This site on a hydrolase poses a problem of mixed chemistry. Nonpolar side chains lie among charged ones, across loops and helices, so a binder has to cover the greasy surface without stranding a charge away from water or a partner. The binder here is a helical minibinder of 78 residues.

Target sequence: MHVRKLTTRIAVSAAGAAVATVTAVSATSATAAPAPADSQSARTAATAPAQQQAERGSSTRDDVSTREDVDYETWKRDVSAVTDEARPYLEERISQGAGEKMAIVLDIDNTSLETHFHPIWELPTPPVQQTLDLARYADSRGVDVFFVTARPGIIHSLTKDNLEKAGFPIDGLYLRDLPDIFDEVSKYKTAKRAEIESKGYKIIANIGNTPTDMVGGHAEKTFKLPDYDGALS

Starting binder: QPPLSEEEAKEALNEFFNIMLNGGGLKKIKEENEEYDESITDEEEVLVQLYRLYLKKKNASPEQIELAVDILRDLAHQ

Computed backbone of the complex, before any changes:
Amino acid sequence: MHVRKLTTRIAVSAAGAAVATVTAVSATSATAAPAPADSQSARTAATAPAQQQAERGSSTRDDVSTREDVDYETWKRDVSAVTDEARPYLEERISQGAGEKMAIVLDIDNTSLETHFHPIWELPTPPVQQTLDLARYADSRGVDVFFVTARPGIIHSLTKDNLEKAGFPIDGLYLRDLPDIFDEVSKYKTAKRAEIESKGYKIIANIGNTPTDMVGGHAEKTFKLPDYDGALS
Amino acid sequence: QPPLSEEEAKEALNEFFNIMLNGGGLKKIKEENEEYDESITDEEEVLVQLYRLYLKKKNASPEQIELAVDILRDLAHQ
Repeated sequence: MHVRKLTTRIAVSAAGAAVATVTAVSATSATAAPAPADSQSARTAATAPAQQQAERGSSTRDDVSTREDVDYETWKRDVSAVTDEARPYLEERISQGAGEKMAIVLDIDNTSLETHFHPIWELPTPPVQQTLDLARYADSRGVDVFFVTARPGIIHSLTKDNLEKAGFPIDGLYLRDLPDIFDEVSKYKTAKRAEIESKGYKIIANIGNTPTDMVGGHAEKTFKLPDYDGALS
Repeated sequence: QPPLSEEEAKEALNEFFNIMLNGGGLKKIKEENEEYDESITDEEEVLVQLYRLYLKKKNASPEQIELAVDILRDLAHQ
């Protein structure tokens, strides 16, 4: 029985998706800062951003009042619409990148984990399957997978354990430590993508569901998952 | 506002989690509360302080605040 202490104290309803996960496969996530040592040149594979999902500018809304009901099946289809575009892009871009040190950057909440659909005490949070499939594909082709999240650094272990149980490859995991928890999310995330690049990576895709994921550059292409104007946050 | 029930305290934890994910949410709590103690520098204690201030604004009882803080600390120690 591998239920965590928190699950035992709150509720055990989160037993489903994690049970079959052989986390031994994801144990390779301990390599979260591999040695770089490669050429570092901006990749130019037609940086026609996939329409830039309109950068909203303002990232804040009164989202704390209540969650709107988002239809789970509709959300899954809308996620697939984006990931179905991302997959052939990754296939083509990776095929052109021989000798490059490539990475993808993923957000966590409502991008890699189905956080809107589960209260935080129901652990582990199930993965967004479409994102998991992309991450596994990238990993299988030698592309490193980084997570850059607005989550506070104090839940690093909980977050890493959840991603591992969900089956994600993890080559790096960046949470917001002090003082970053007081910064704007877009500023923080931009700085972390720049940090990943400084290690010699070409960030070939940046995937997230909020407008703050979509700005600041430091990725060859950005894919925005649905957030329904903040309803998922 | 009325004092929080136990179930409302659980909902407040989920709401606070969403505030933590929002780019200006924790800063707003800090700026709106004169009693915020800048001398606290440990990351967990900073977040616990912010959470206490958030819960106090929602009229949580001292017992509800301690329970809610225990849950936040458990998340941090997973």

All structures and binding changes here are computed predictions, and none is confirmed by measurement. Each design mutates the template, meaning the best binder so far.

## Design 1: position 17

Is the F17I variant predicted to bind less or more avidly than the template? Much less avidly. In the binder's first helix, F17 rests against target I120, whereas isoleucine finds no steady partner. The binder shifts, and its N14 leaves target P119. Nonpolar character alone seems insufficient here, perhaps because the shorter, branched side chain lacks the ring's reach.

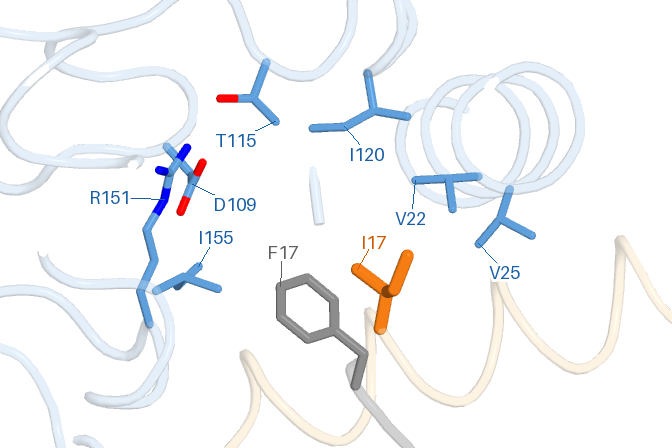
F17I near target I120, with the old side chain gray, the new one orange and target residues blue. Throughout, dashed lines are the polar contacts of just the one model drawn; the discussion ignores those that don't recur across predictions.

## Design 2: position 20

What impact does M20E have on binding strength? Predicted strength decreases. M20, in the first helix, lies against target P152 and hydrogen-bonds through its backbone to target R176. Glutamate trades these for a salt bridge with R176. As the binder moves, its K27 pairs with target E184, but its L26 and L47 both leave target I181, and L26 also leaves F182. Exposed charge pairs apparently do not repay the lost packing.

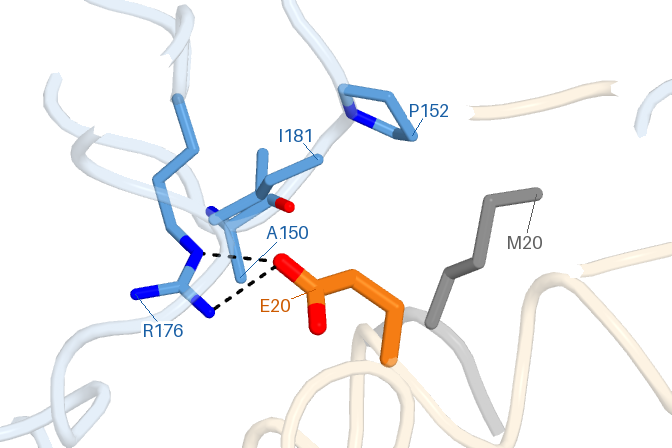
M20E with target P152, R176 and I181.

## Design 3: position 47

Does L47M damage predicted binding? It doesn't; binding improves, and this design becomes the template. L47, in the third helix, touches target P152, I154 and I181. Methionine keeps P152 and I154 but gives up I181 as the binder resettles. Its flexible, unbranched chain may fit more comfortably, though the contacts alone do not explain the gain.

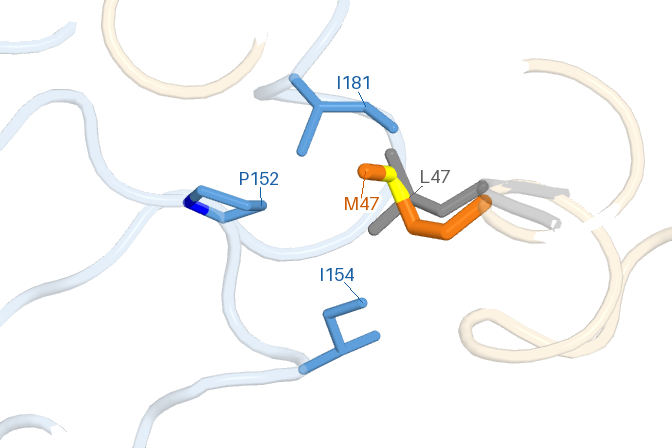
L47M with target P152, I154 and I181.

## Design 4: position 78

Should the Q78R variant bind less or more avidly than the template? About equally avidly, by prediction, so Q78 stays. The binder's last residue moves from target L158 to target L123, and the pose adjusts. Both side chains can lay their carbon stems against a leucine, which may make this an even trade.

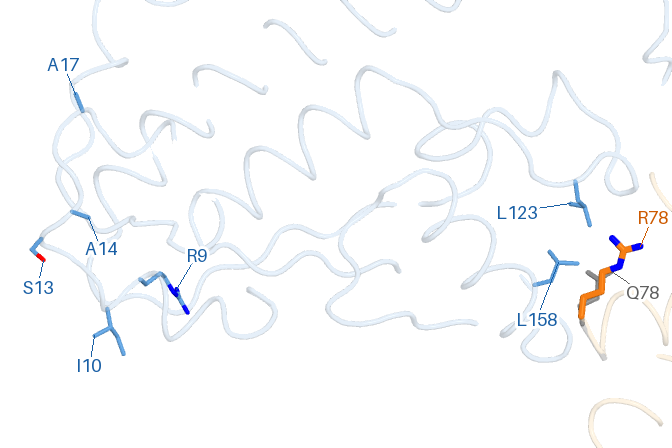
Q78R with target L123 and L158.

## Design 5: position 20

How does M20F affect binding strength? Computed strength decreases. Phenylalanine keeps methionine's contact with target P152 and adds target R151 and I181. The shifted binder gains contacts elsewhere too, including its L72 with target I154. These additions do not explain the decline, although a rigid ring may fit less easily than pliable methionine.

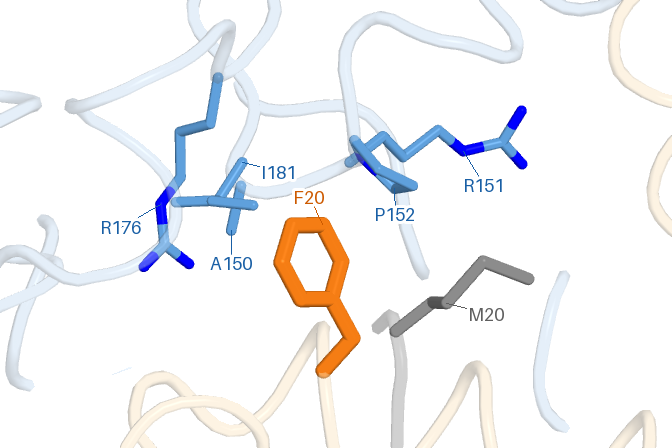
M20F with target R151, P152 and I181.

## Design 6: position 22

Does N22D harm binding to the target? It doesn't; predicted binding is stable, and the template is unchanged. At the end of the binder's first helix, asparagine and aspartate alike only graze target R176, despite a change in pose. The new negative charge forms no salt bridge and probably stays largely in water.

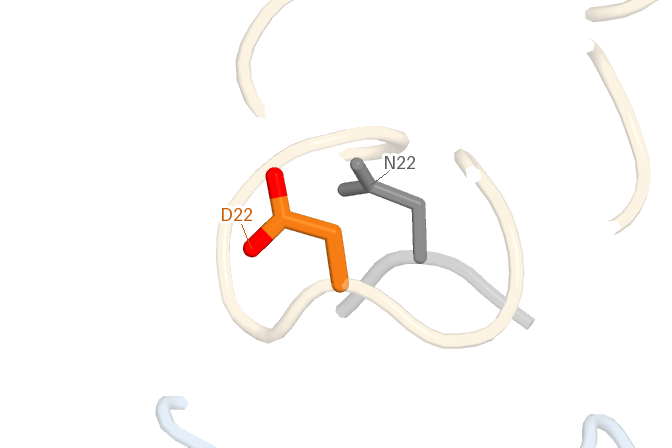
N22D, with no target residue close enough to be drawn.

## Design 7: position 11

Is the E11F variant expected to bind less or more avidly? About equally avidly, so it is not adopted. E11, in the first helix, hardly reaches target W121. In the altered pose, phenylalanine leans on target V22 instead. This nonpolar contact lies outside the main site, which may be why it adds little.

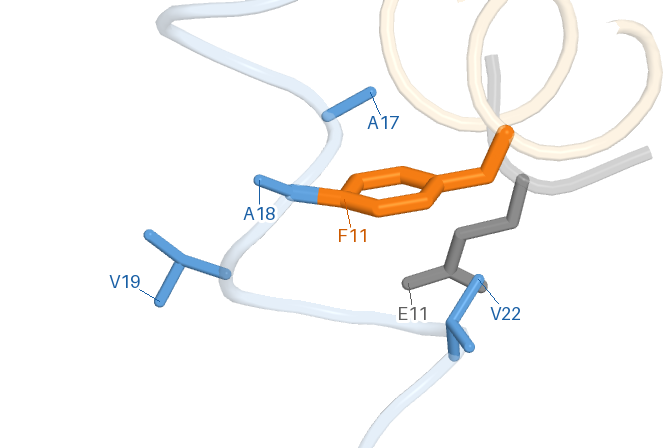
E11F with target A18, V19 and V22.

## Design 8: position 50

What does L50W do to binding strength? Predicted strength falls sharply. L50, in the third helix, sits against target F182. Tryptophan loses that contact and merely brushes target I181 as the binder moves. The bulky indole is probably too large for the space that leucine fills.

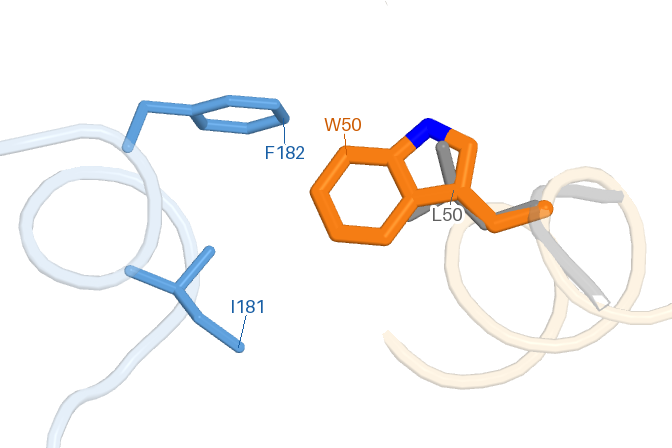
L50W with target I181 and F182, the old binder laid onto the new pose.

## Design 9: positions 10, 27 and 50

Do K10R, K27Y and L50Q together damage predicted binding? They do; binding suffers. In the first helix, R10 lies against target W121 as lysine does. However, K27 in the second helix and L50 in the third both pack against target F182, and their replacements scarcely touch it in the new pose. A looser hold on that ring is a plausible cause, but no single mutation can be blamed.

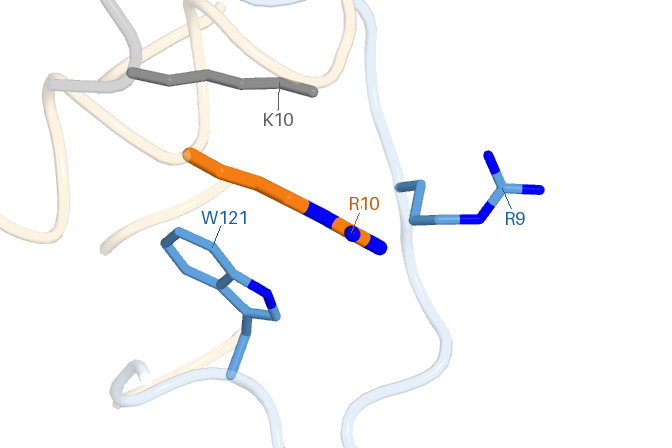
K10R with target R9 and W121.

## Design 10: position 64

Does the Q64F variant bind less or more avidly in the prediction? More avidly, and it becomes the template, retaining L47M. Neither glutamine nor phenylalanine at this position in the fourth helix makes steady contact with the target. The pose changes, and binder L75 gains target I155. The benefit is presumably indirect, perhaps through how the helix settles.

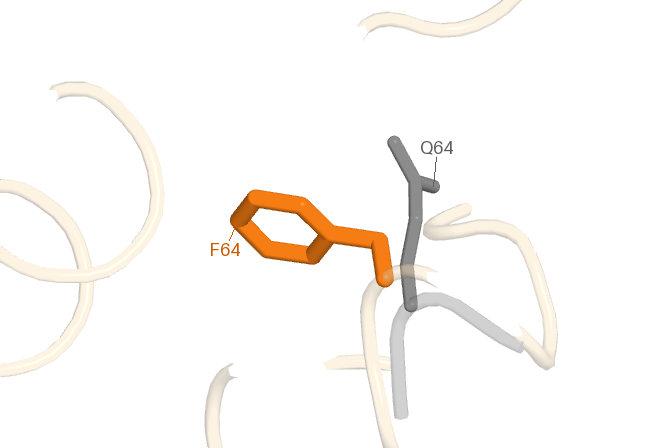
Q64F, with no target residue close enough to be drawn.

## Design 11: position 21

What is the impact of L21A on binding strength? Modelled strength decreases. L21, in the first helix, packs against target D109 and R151, while alanine only skims target A150 and V185. In the shifted pose, binder F17 gains target P152, but L13 loses target I120, and N14 loses both target P119 and its hydrogen bond to the I120 backbone. Leucine's bulk seems to help seat this helix.

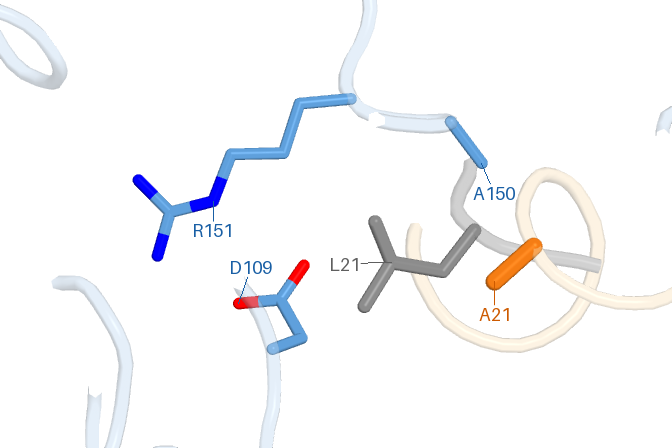
L21A with target D109, A150 and R151.

## Design 12: positions 9, 10 and 51

Do A9S, K10V and Y51L together harm predicted binding? They don't; binding improves, and all three join the template. Position 9 in the first helix and position 51 in the third have no steady target contact before or after. V10 keeps lysine's contact with target W121.

The binder resettles so that its L13 and F17 also meet W121, and its L21 reaches target I120. In exchange, L13 leaves I120, and N14 gives up target P119 and its hydrogen bond to I120. Fuller nonpolar cover of the tryptophan may explain the gain, but the credit belongs to the mutations as a group.

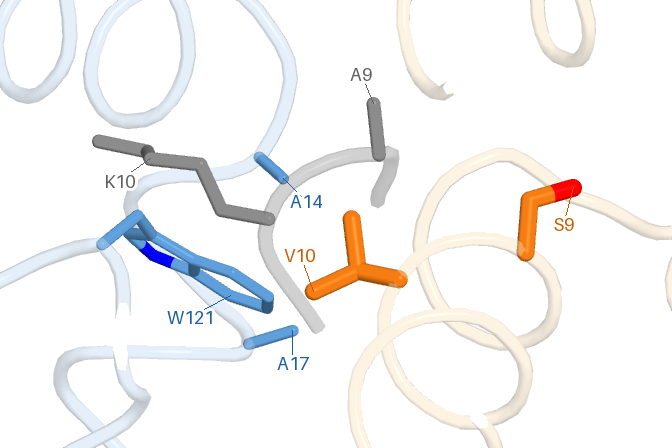
K10V and A9S with target A14, A17 and W121, the old binder laid onto the new pose.

## Design 13: position 43

Is the E43A variant predicted to bind less or more avidly? About equally avidly, so E43 remains. This third-helix glutamate touches target D177 and L178 and hydrogen-bonds to the L178 backbone, but it also puts its negative charge near that of D177. Alanine keeps only the packing against L178. Relief from repulsion may offset the lost bond.

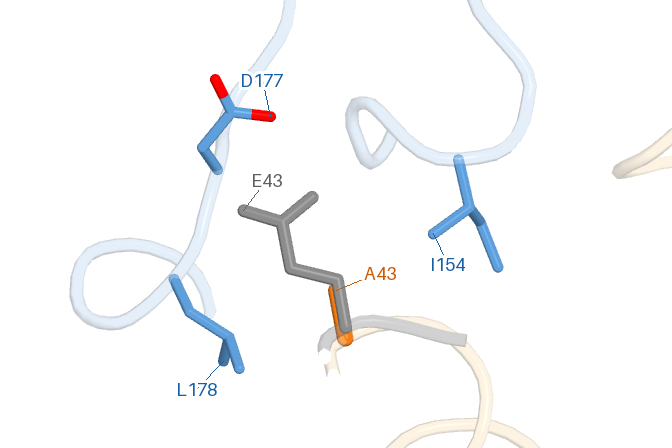
E43A with target I154, D177 and L178.

## Design 14: position 50

How does L50I change binding strength? Predicted strength is essentially unaffected, and leucine is kept. Isoleucine preserves the contact with target F182, while binder M20 picks up target I155. Set beside the tryptophan result, this suggests that a medium-sized aliphatic side chain suits the position, with some freedom in its branching.

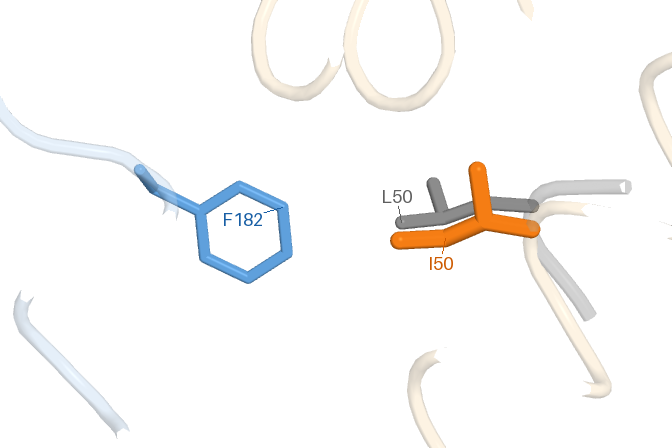
L50I with target F182.

## Design 15: position 21

Does L21D damage binding to the target? It does; predicted binding suffers. L21 now packs against target D109, I120 and R151. Aspartate forms a salt bridge with R151, but loses I120 and brings a like charge close to D109. The binder shifts, and despite new contacts from its M20 and E43, its L13, N14 and F17 all leave target W121. As with alanine, the likely problem is lost nonpolar bulk, here compounded by repulsion.

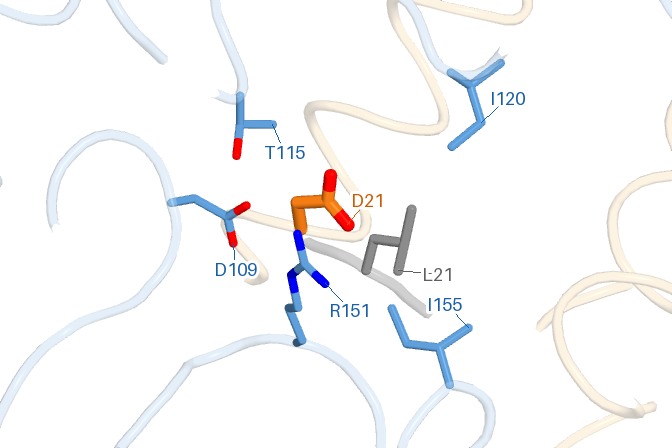
L21D with target D109, I120 and R151.

## Design 16: position 18

Should the N18T variant bind less or more avidly than the template? About equally avidly, by prediction, so it is not carried forward. N18, in the first helix, barely reaches target S233. Threonine packs against it, and binder N22 gains a hydrogen bond to its backbone. S233 is the target's last residue, and contacts with a possibly mobile chain end may be worth little.

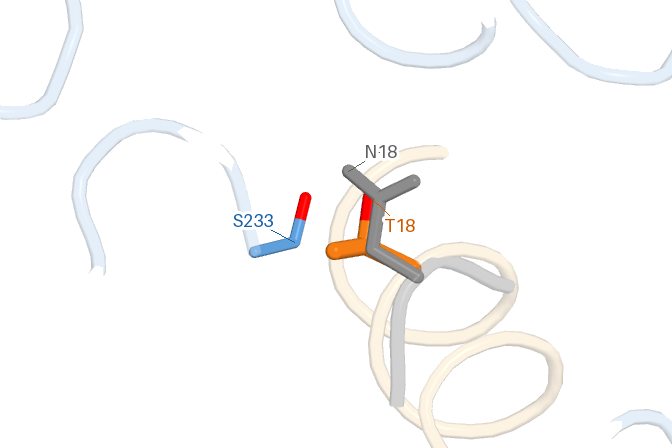
N18T with target S233.

## What this target wants

The best binder is design 12, which carries A9S, K10V, L47M, Y51L and Q64F. It is predicted to bind far better than the starting binder, and its interface is modelled with confidence.

Final binder: QPPLSEEESVEALNEFFNIMLNGGGLKKIKEENEEYDESITDEEEVMVQLLRLYLKKKNASPEFIELAVDILRDLAHQ

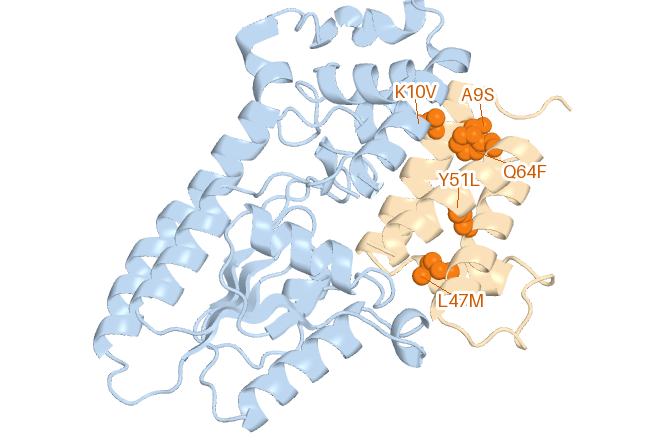
The final complex, with the target pale blue, the binder pale orange and side chains that differ from the start as orange spheres.

The predictions favor well-fitted nonpolar cover of three target patches. Around target I120 and W121, they favor an aromatic ring at binder position 17 and leucine's bulk at 21, supported by V10, L13 and N14. At target P152 and I154, they favor flexible methionines, with M20 on the proline and M47 on both. At target F182, they favor leucine or isoleucine at binder position 50, alongside L26, K27, K30 and V46.

Binder positions 11, 18, 22, 43 and 78 tolerate the substitutions tried, while F64 appears to help without steady target contact. The predictions argue against shrinking positions 17 or 21, placing large rings at 20 or 50, and trading nonpolar packing at 20 or 21 for an acidic side chain, even one that makes a salt bridge.